User: The target is a DUF3291 domain-containing protein from Bacillales, possibly just one domain of it: MALVAIYTIGSLNHPYDHPISREFYEMGYKVMRQAFVSGDLIEEFSSDEVLFPEEAKGKGYPVLTLTVWKSLQSLHRFSYSGKHSQALRKRSRWMHPSEEKHLSYVVWWADKVKDVSWEEAFKRYNYYIQYGPTPFAFDFKHSFDEKGDAFLVK
The starting design is a 90-residue minibinder: SKRRLVRRLIDVLRELIRELKKNGINSERADDLQYKAWKIKKKLRRRGIEDALEKLIYFFRRFRNRSRRKDEDDVKELIRAVERFIRKLR

Co-folded model of the target and the binder:
């Protein structure tokens, strides 16, 4: 049974140690803990030693995440649940608005956790940038099932 | 630094035992302690430890999700499982 990986990239308004940035990390910790408790979160990768990719350079204070989820539905529910609304109200406080030309996340199917890595995430991101959404690299608005058929996640 | 991570993991698990004794399995703090332990094991990257902790976490989820028998016997069994895991770390 395939798993779902997601790589996100954003940029904080303030330095990483600023009180406002700390609020972001504290909320993120609680939200990810909830996903862990539910059993929907399969893996959470550390960004401590990751080399910033080209899309992160020159963009203030980048934040990169890489996580693995048991299904596309569970990831989508996490992203748009009621607990997410609290984070959405504070999003502009923490993050620069996403520009329409800049992709903020990419989603893909993975057979096993061992197939997911920061290097793979950067490849999937760049594939989406080059070709748009495909079964290899997509988003929630343009999703695909495990067989590669177009799929509207709810 | 791996010795420091193992020490941290044991400390978290001992606190989890104390929390289970006080408040049982349906505790936000017990959930937090499990999450912290899970993250520490990722940094250790020892396959045997990772597998054992994942099984322990699944064990906790099964008991929490049941409506039957969330009593002292269930909590005692969870505590023994955590204690066995700590012994594997030493």
């Amino acid at each position: 049974m395939a798993l779902v990986a997601i790589y996100t990239i954003g940029s904080l308004n303030h330095p990483y140690d600023h009180p406002i940035s700390r609020e972001f990390y504290e909320m993120g910790y609680k939200v990810m803990r909830q996903a862990f408790v539910s059993g929907d979160l399969i893996e959470e990768f550390s960004s401590d030693e990751v080399l910033f990719p080209e899309e992160a350079k020159g963009k203030g204070y980048p934040v990169l995440t890489l996580t693995v989820w048991k299904s596309l539905q569970s990831l989508h529910r996490f992203s748009y649940s009621g607990k997410h609304s609290q984070a959405l109200r504070k999003r502009s406080r923490w993050m620069h608005p996403s520009e329409e030309k800049h992709l903020s996340y990419v989603v893909w199917w993975a057979d096993k956790v061992k197939d997911v890595s920061w290097e793979e995430a950067f490849k999937r991101y760049n594939y989406y940038i080059q070709y748009g959404p495909t079964p290899f690299a997509f988003d929630f608005k343009h999703s695909f099932d495990e067989k590669g058929d177009a799929f509207l996640v709810k | 630094s791996k010795r420091r991570l193992v020490r941290r993991l044991i400390d978290v698990l001992r606190e989890l035992i104390r929390e289970l004794k006080k408040n049982g399995i349906n505790s936000e703090r017990a959930d937090d302690l499990q999450y912290k332990a899970w993250k520490i094991k990722k940094k250790l990257r020892r396959r045997g430890i990772e597998d054992a902790l994942e099984k322990l976490i699944y064990f906790f989820r099964r008991f929490r999700n049941r409506s039957r028998r969330k009593d002292e016997d269930d909590v005692k069994e969870l505590i023994r499982a955590v204690e066995r895991f700590i012994r594997k770390l030493r």
Where do they meet?

Model: The site spans a target helix bearing Tyr29, Met32, Arg33, Phe36 and Val37, a strand running from Ile42 to Glu44, and nearby loops. The binder faces it mainly with its second helix, helped by its third. All structures and outcomes here are computed, not measured in an experiment.

User: How does D31R+Y35F fare? The binder's Asp31 rests on target Val37, while its Tyr35 lies against target Tyr29, Met32, Arg33 and Phe36 and hydrogen-bonds to Glu44.

Model: This variant is predicted to bind far worse than the start. Both new residues keep the packing, but phenylalanine lacks the hydroxyl that reaches target Glu44. That loss may matter, as may placing a positive charge near target Arg33.

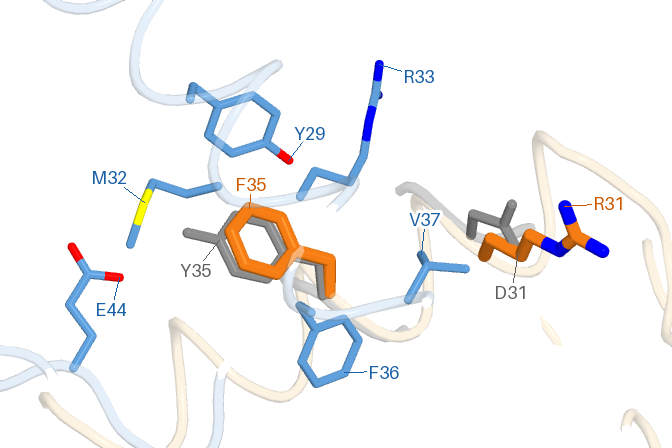
Y35F and D31R are shown with target Tyr29, Met32, Arg33, Phe36, Val37 and Glu44, with old side chains gray, new ones orange and target residues blue. Here and below, any dashes link polar atoms that lie close in one sampled model; the text counts only contacts that most of the models share.

User: What about E28Y+R64Q? Binder Glu28 forms a salt bridge with target Arg33, and binder Arg64 grazes target Val37.

Model: It underperforms the start in silico. Neither replacement holds a steady contact, and binder Arg61 leaves target Gly39. Losing the charge pair is a plausible cost.

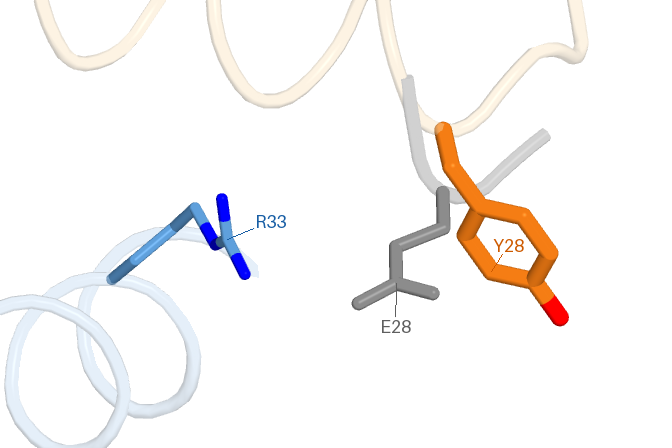
E28Y is shown with target Arg33.

User: And E28M+I57L, changing that glutamate along with binder Ile57, which sits against target Phe36?

Model: Predicted binding is worse. Leucine still meets target Phe36, but methionine makes no lasting contact. The missing salt bridge is again a suspect, though leucine's different shape could contribute.

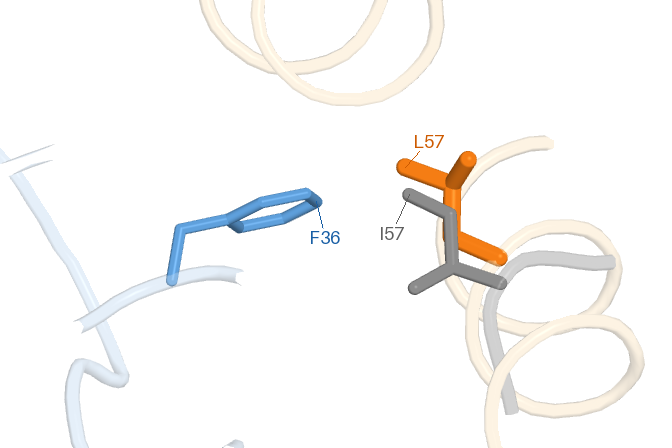
I57L is shown with target Phe36.

User: E28K+R64L revisits the binder residues beside target Arg33 and Val37. What happens?

Model: The variant underperforms by a wide margin in silico. Binder Leu64 now rests on target Val37, and binder Lys43 pairs with target Asp48, but Lys28 finds no partner. Reversing the charge near target Arg33 probably outweighs those gains.

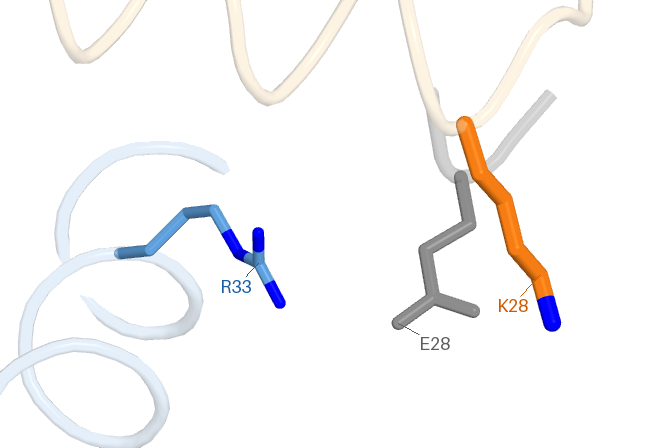
E28K is shown with target Arg33.

User: What does K42S+R47K do? Binder Lys42 has a salt bridge to target Glu43, and binder Arg47 has no steady contact.

Model: It is predicted to bind better and becomes the best design so far, so both substitutions carry forward. Ser42 only brushes target Glu43 and Glu44, and Lys47 makes no stable contact. Binder Lys43 gains a salt bridge to target Asp48, although binder Glu54 nears the like charge of target Glu43. A smaller residue at 42 may let the helix settle against the strand.

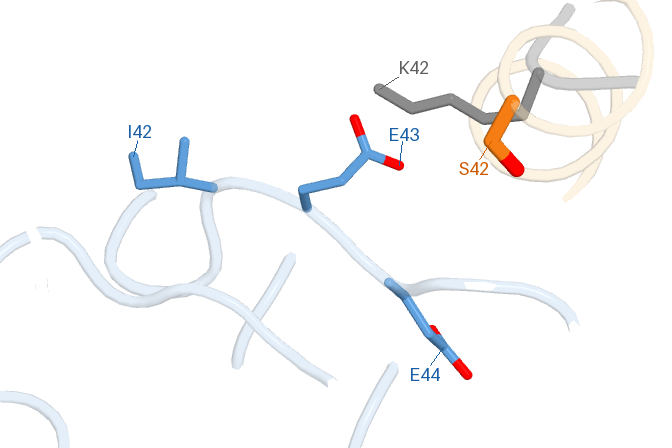
K42S is shown with target Ile42, Glu43 and Glu44.

User: From there, how about E28D+Y35H? These alter the binder's bridge to target Arg33 and its tyrosine between the target helix and Glu44.

Model: It is predicted to bind far worse than the best design so far. No reliable binding arrangement emerges, so new contacts cannot be read. Histidine may be too small and polar for the tyrosine's place, and aspartate has less reach than glutamate.

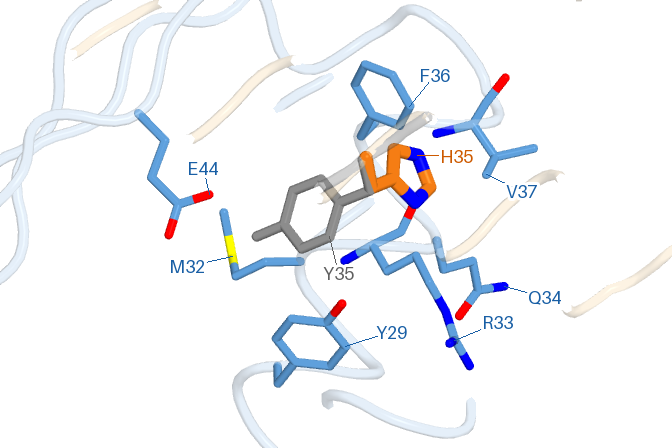
Y35H is overlaid on the earlier design's pose, with target Tyr29, Met32, Arg33, Phe36 and Glu44.

User: What about W38F+K39L? Binder Trp38 covers target Phe36 and Leu41 through Glu44, while binder Lys39 lies against target Glu44 and forms a salt bridge with it.

Model: This variant outperforms in silico and is now the best design so far, keeping both substitutions. Phe38 retains all the tryptophan's partners except target Glu44, which Leu39 touches without a charge pair. Binder Ser42 gains hydrogen bonds to target Glu43 and the Glu44 backbone, though binder Glu50 also approaches Glu43. The smaller ring may allow a closer fit, but neither substitution can take sole credit.

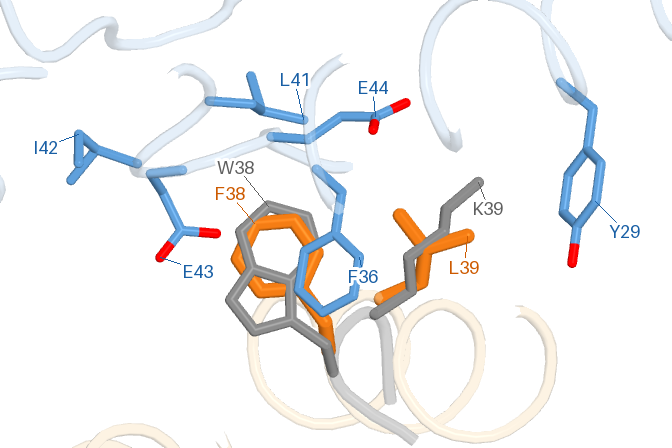
W38F and K39L are shown with target Phe36, Leu41, Ile42, Glu43 and Glu44.

User: How does D31N+Q34K compare? Binder Asp31 touches target Val37, and binder Gln34 touches target Phe36.

Model: It is expected to bind worse. Both contacts survive, but binder Ser42 loses its bond to target Glu43, and binder Arg61 trades the backbone of target Phe36 for that of Leu41. Added positive charge may be unwelcome near target Arg33.

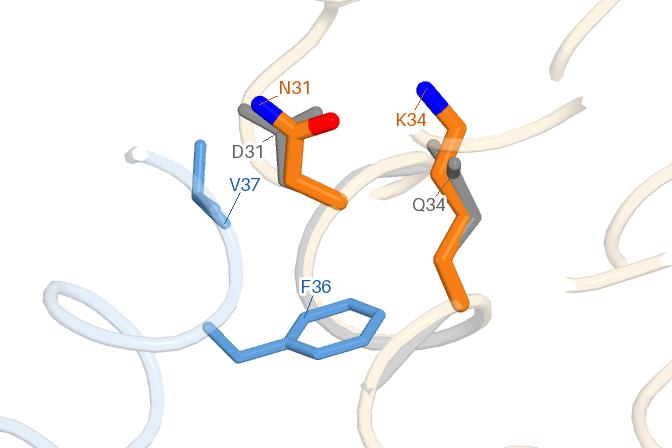
D31N and Q34K are shown with target Phe36 and Val37.

User: And R45K+R46A, in a binder loop? Its Arg45 leans on target Phe45, and its Arg46 has no steady partner.

Model: In silico, it underperforms. Lys45 pairs with target Glu49 instead, and Ala46 makes no stable contact. Hydrogen bonds from binder Ser42 to target Glu43 and from binder Arg61 to target Phe36 disappear, suggesting the loop influences how the helices sit.

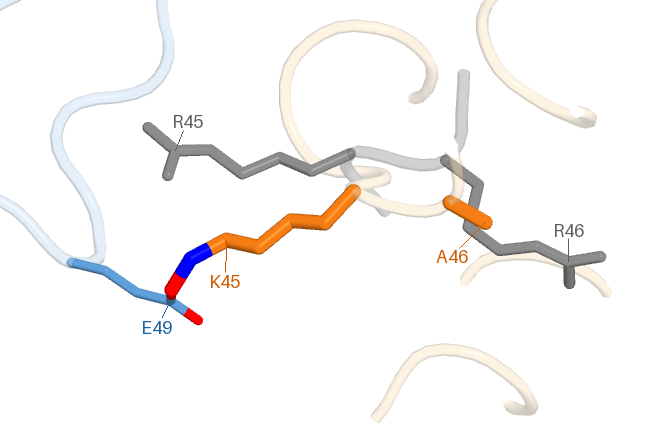
R45K and R46A are shown with target Glu49, the old binder laid onto the new pose.

User: What follows from Y35R+K36Q? Binder Tyr35 spans the target helix and Glu44, while binder Lys36 just skims target Tyr29.

Model: The prediction is for far worse binding, with no dependable placement on the target. A flexible, charged arginine probably substitutes poorly for a ring lying against target Met32, Arg33 and Phe36.

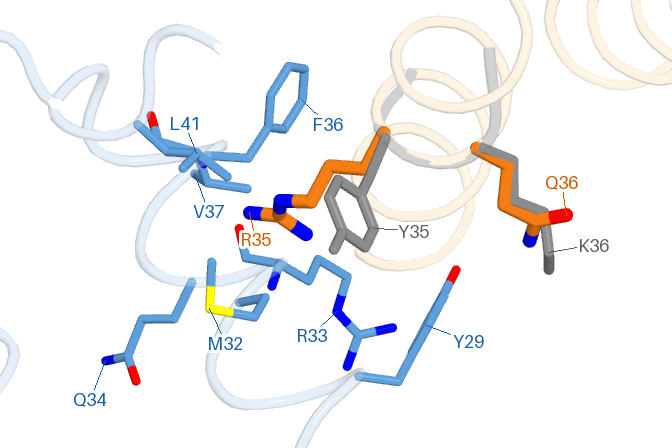
Y35R and K36Q are overlaid on the earlier design's pose, with target Tyr29, Met32, Arg33 and Phe36.

User: And L39F+I57V? Binder Leu39 rests on target Glu44, and binder Ile57 on target Phe36.

Model: It underperforms heavily in silico. Phe39 reaches target Tyr29 as well as Glu44, but Val57 loses target Phe36. Binder Asp32 no longer hydrogen-bonds to target Tyr29, and binder Ser42 loses both its bonds. The ring may crowd the interface while valine falls short.

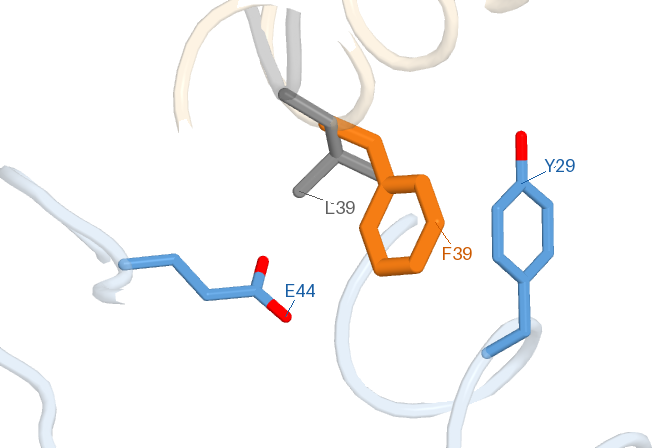
L39F is shown with target Tyr29 and Glu44.

User: What about E28R+F38M? In the best design so far, binder Glu28 has no steady contact, and binder Phe38 covers target Phe36, Leu41, Ile42 and Glu43.

Model: This is predicted to bind much worse. Arg28 comes close to target Arg33, and Met38 touches only target Phe36 and Glu44. Charge repulsion and the loss of a broad, flat ring are both likely costs.

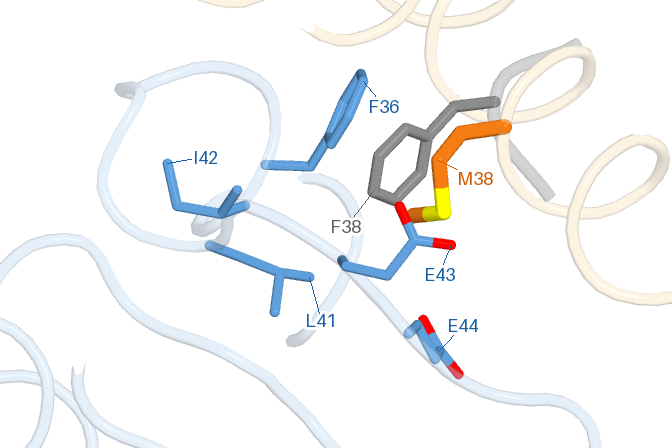
F38M is shown with target Phe36 and Leu41 through Glu44.

User: How about E28F+R64M, replacing that unpaired glutamate and the binder arginine that grazes target Val37?

Model: It substantially underperforms in silico. Phe28 lies against target Arg33, but Met64 has no lasting contact, and binder Ser42 and Arg61 each lose a hydrogen bond. Glutamate may offer a useful attraction to target Arg33 even without a steady bridge.

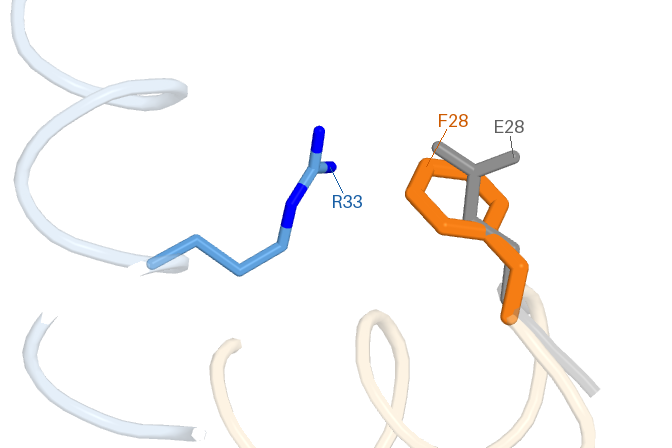
E28F is shown with target Arg33.

User: What does I25P+R45K do? Binder Ile25 is in a loop with no steady target contact, and binder Arg45 meets target Phe45.

Model: Predicted binding is about the same, so the best design so far stays. Pro25 makes no stable contact, and Lys45 only brushes target Phe45. Lysine seems tolerable here, which points tentatively to R46A as the cost in the earlier loop variant.

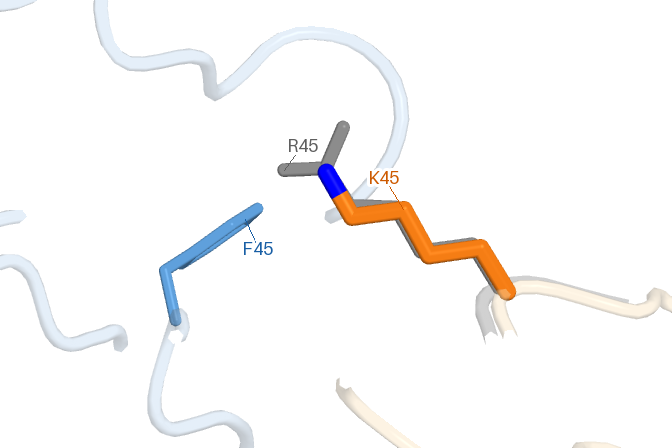
R45K is shown with target Phe45.

User: And D32E+L39K? Binder Asp32 lies against target Tyr29 and Arg33, with a hydrogen bond to the first and a salt bridge to the second. Binder Leu39 touches target Glu44.

Model: This variant is predicted to bind worse. Glu32 keeps both polar links but no longer packs against target Arg33, while Lys39 restores the bridge to target Glu44. The shorter aspartate may fit more snugly, but the contacts do not clearly explain the decline.

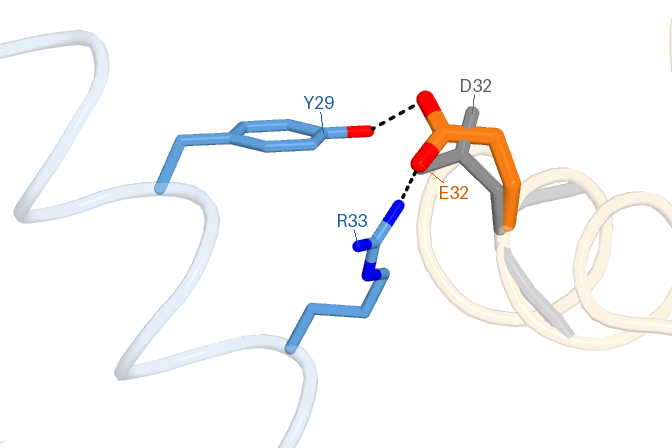
D32E is shown with target Tyr29 and Arg33.

User: What about F38L+E50H? Binder Phe38 reaches from target Phe36 to the strand, and binder Glu50 sits near the like charge of target Glu43.

Model: In silico, it underperforms by a lot. His50 has no steady contact, removing that clash, but Leu38 keeps only target Phe36, and binder Ser42 loses both hydrogen bonds. Leucine probably cannot span the surface the ring covers.

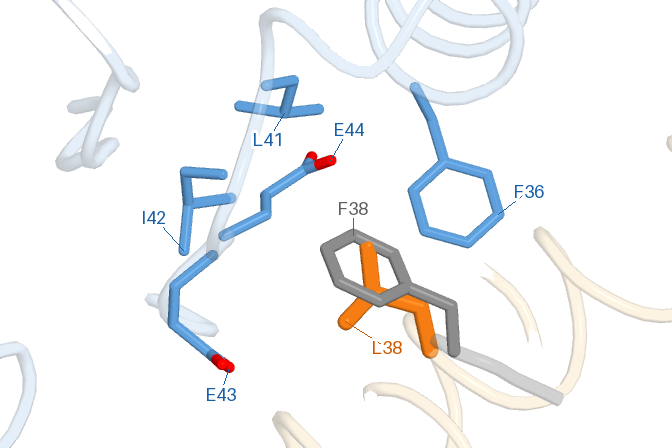
F38L is shown with target Phe36 and Leu41 through Glu44.

User: And F38H+S42Y, changing that same ring and the binder serine bonded to target Glu43 and the Glu44 backbone?

Model: It is predicted to bind far worse. His38 touches only target Phe36. Tyr42 bonds to the backbone of target Glu44 and Phe45 and reaches Ser46, but binder Gln34 and Leu39 lose their contacts. Tyrosine's bulk may lever the helix away, and histidine may be too polar.

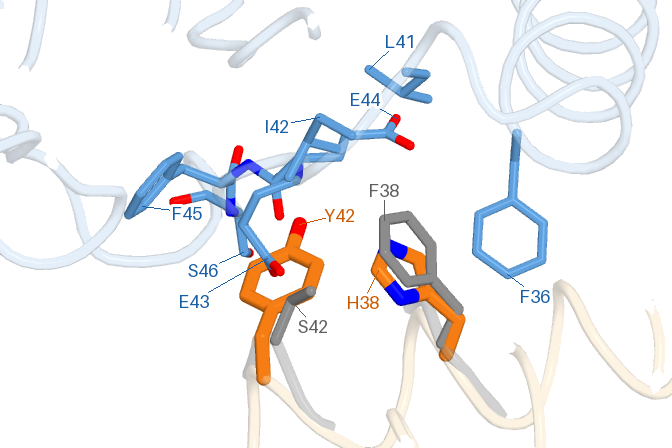
F38H and S42Y are shown with target Phe36 and Leu41 through Ser46.

User: Which design comes out best overall?

Model: The one carrying W38F+K39L+K42S+R47K, which is predicted to bind better than the start and has a confidently modelled interface: SKRRLVRRLIDVLRELIRELKKNGINSERADDLQYKAFLIKSKLRRKGIEDALEKLIYFFRRFRNRSRRKDEDDVKELIRAVERFIRKLR

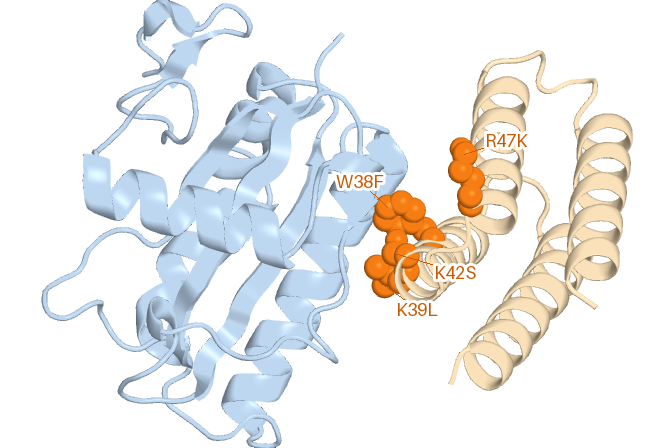
The final complex shows the target in pale blue and the binder in pale orange, with side chains that differ from the start as orange spheres.

User: What does this target want from a binder?

Model: The predictions favor two aromatic anchors on the binder: tyrosine at 35, covering the target helix and bonding to Glu44, and phenylalanine at 38, spanning target Phe36 and the strand. Around them, they favor Asp32 facing target Tyr29 and Arg33, leucine at 39, and a small serine at 42 that bonds to the strand. Binder Ile57 and Arg61 hold target Phe36, while binder Lys41 and Lys43 pair with target Glu43 and Asp48.

They disfavor losing the acids at binder positions 28 and 31, replacing Tyr35, putting a nonaromatic or polar residue at 38, and adding large rings at 39 or 42. Since every variant changes two residues, these individual preferences remain inferences.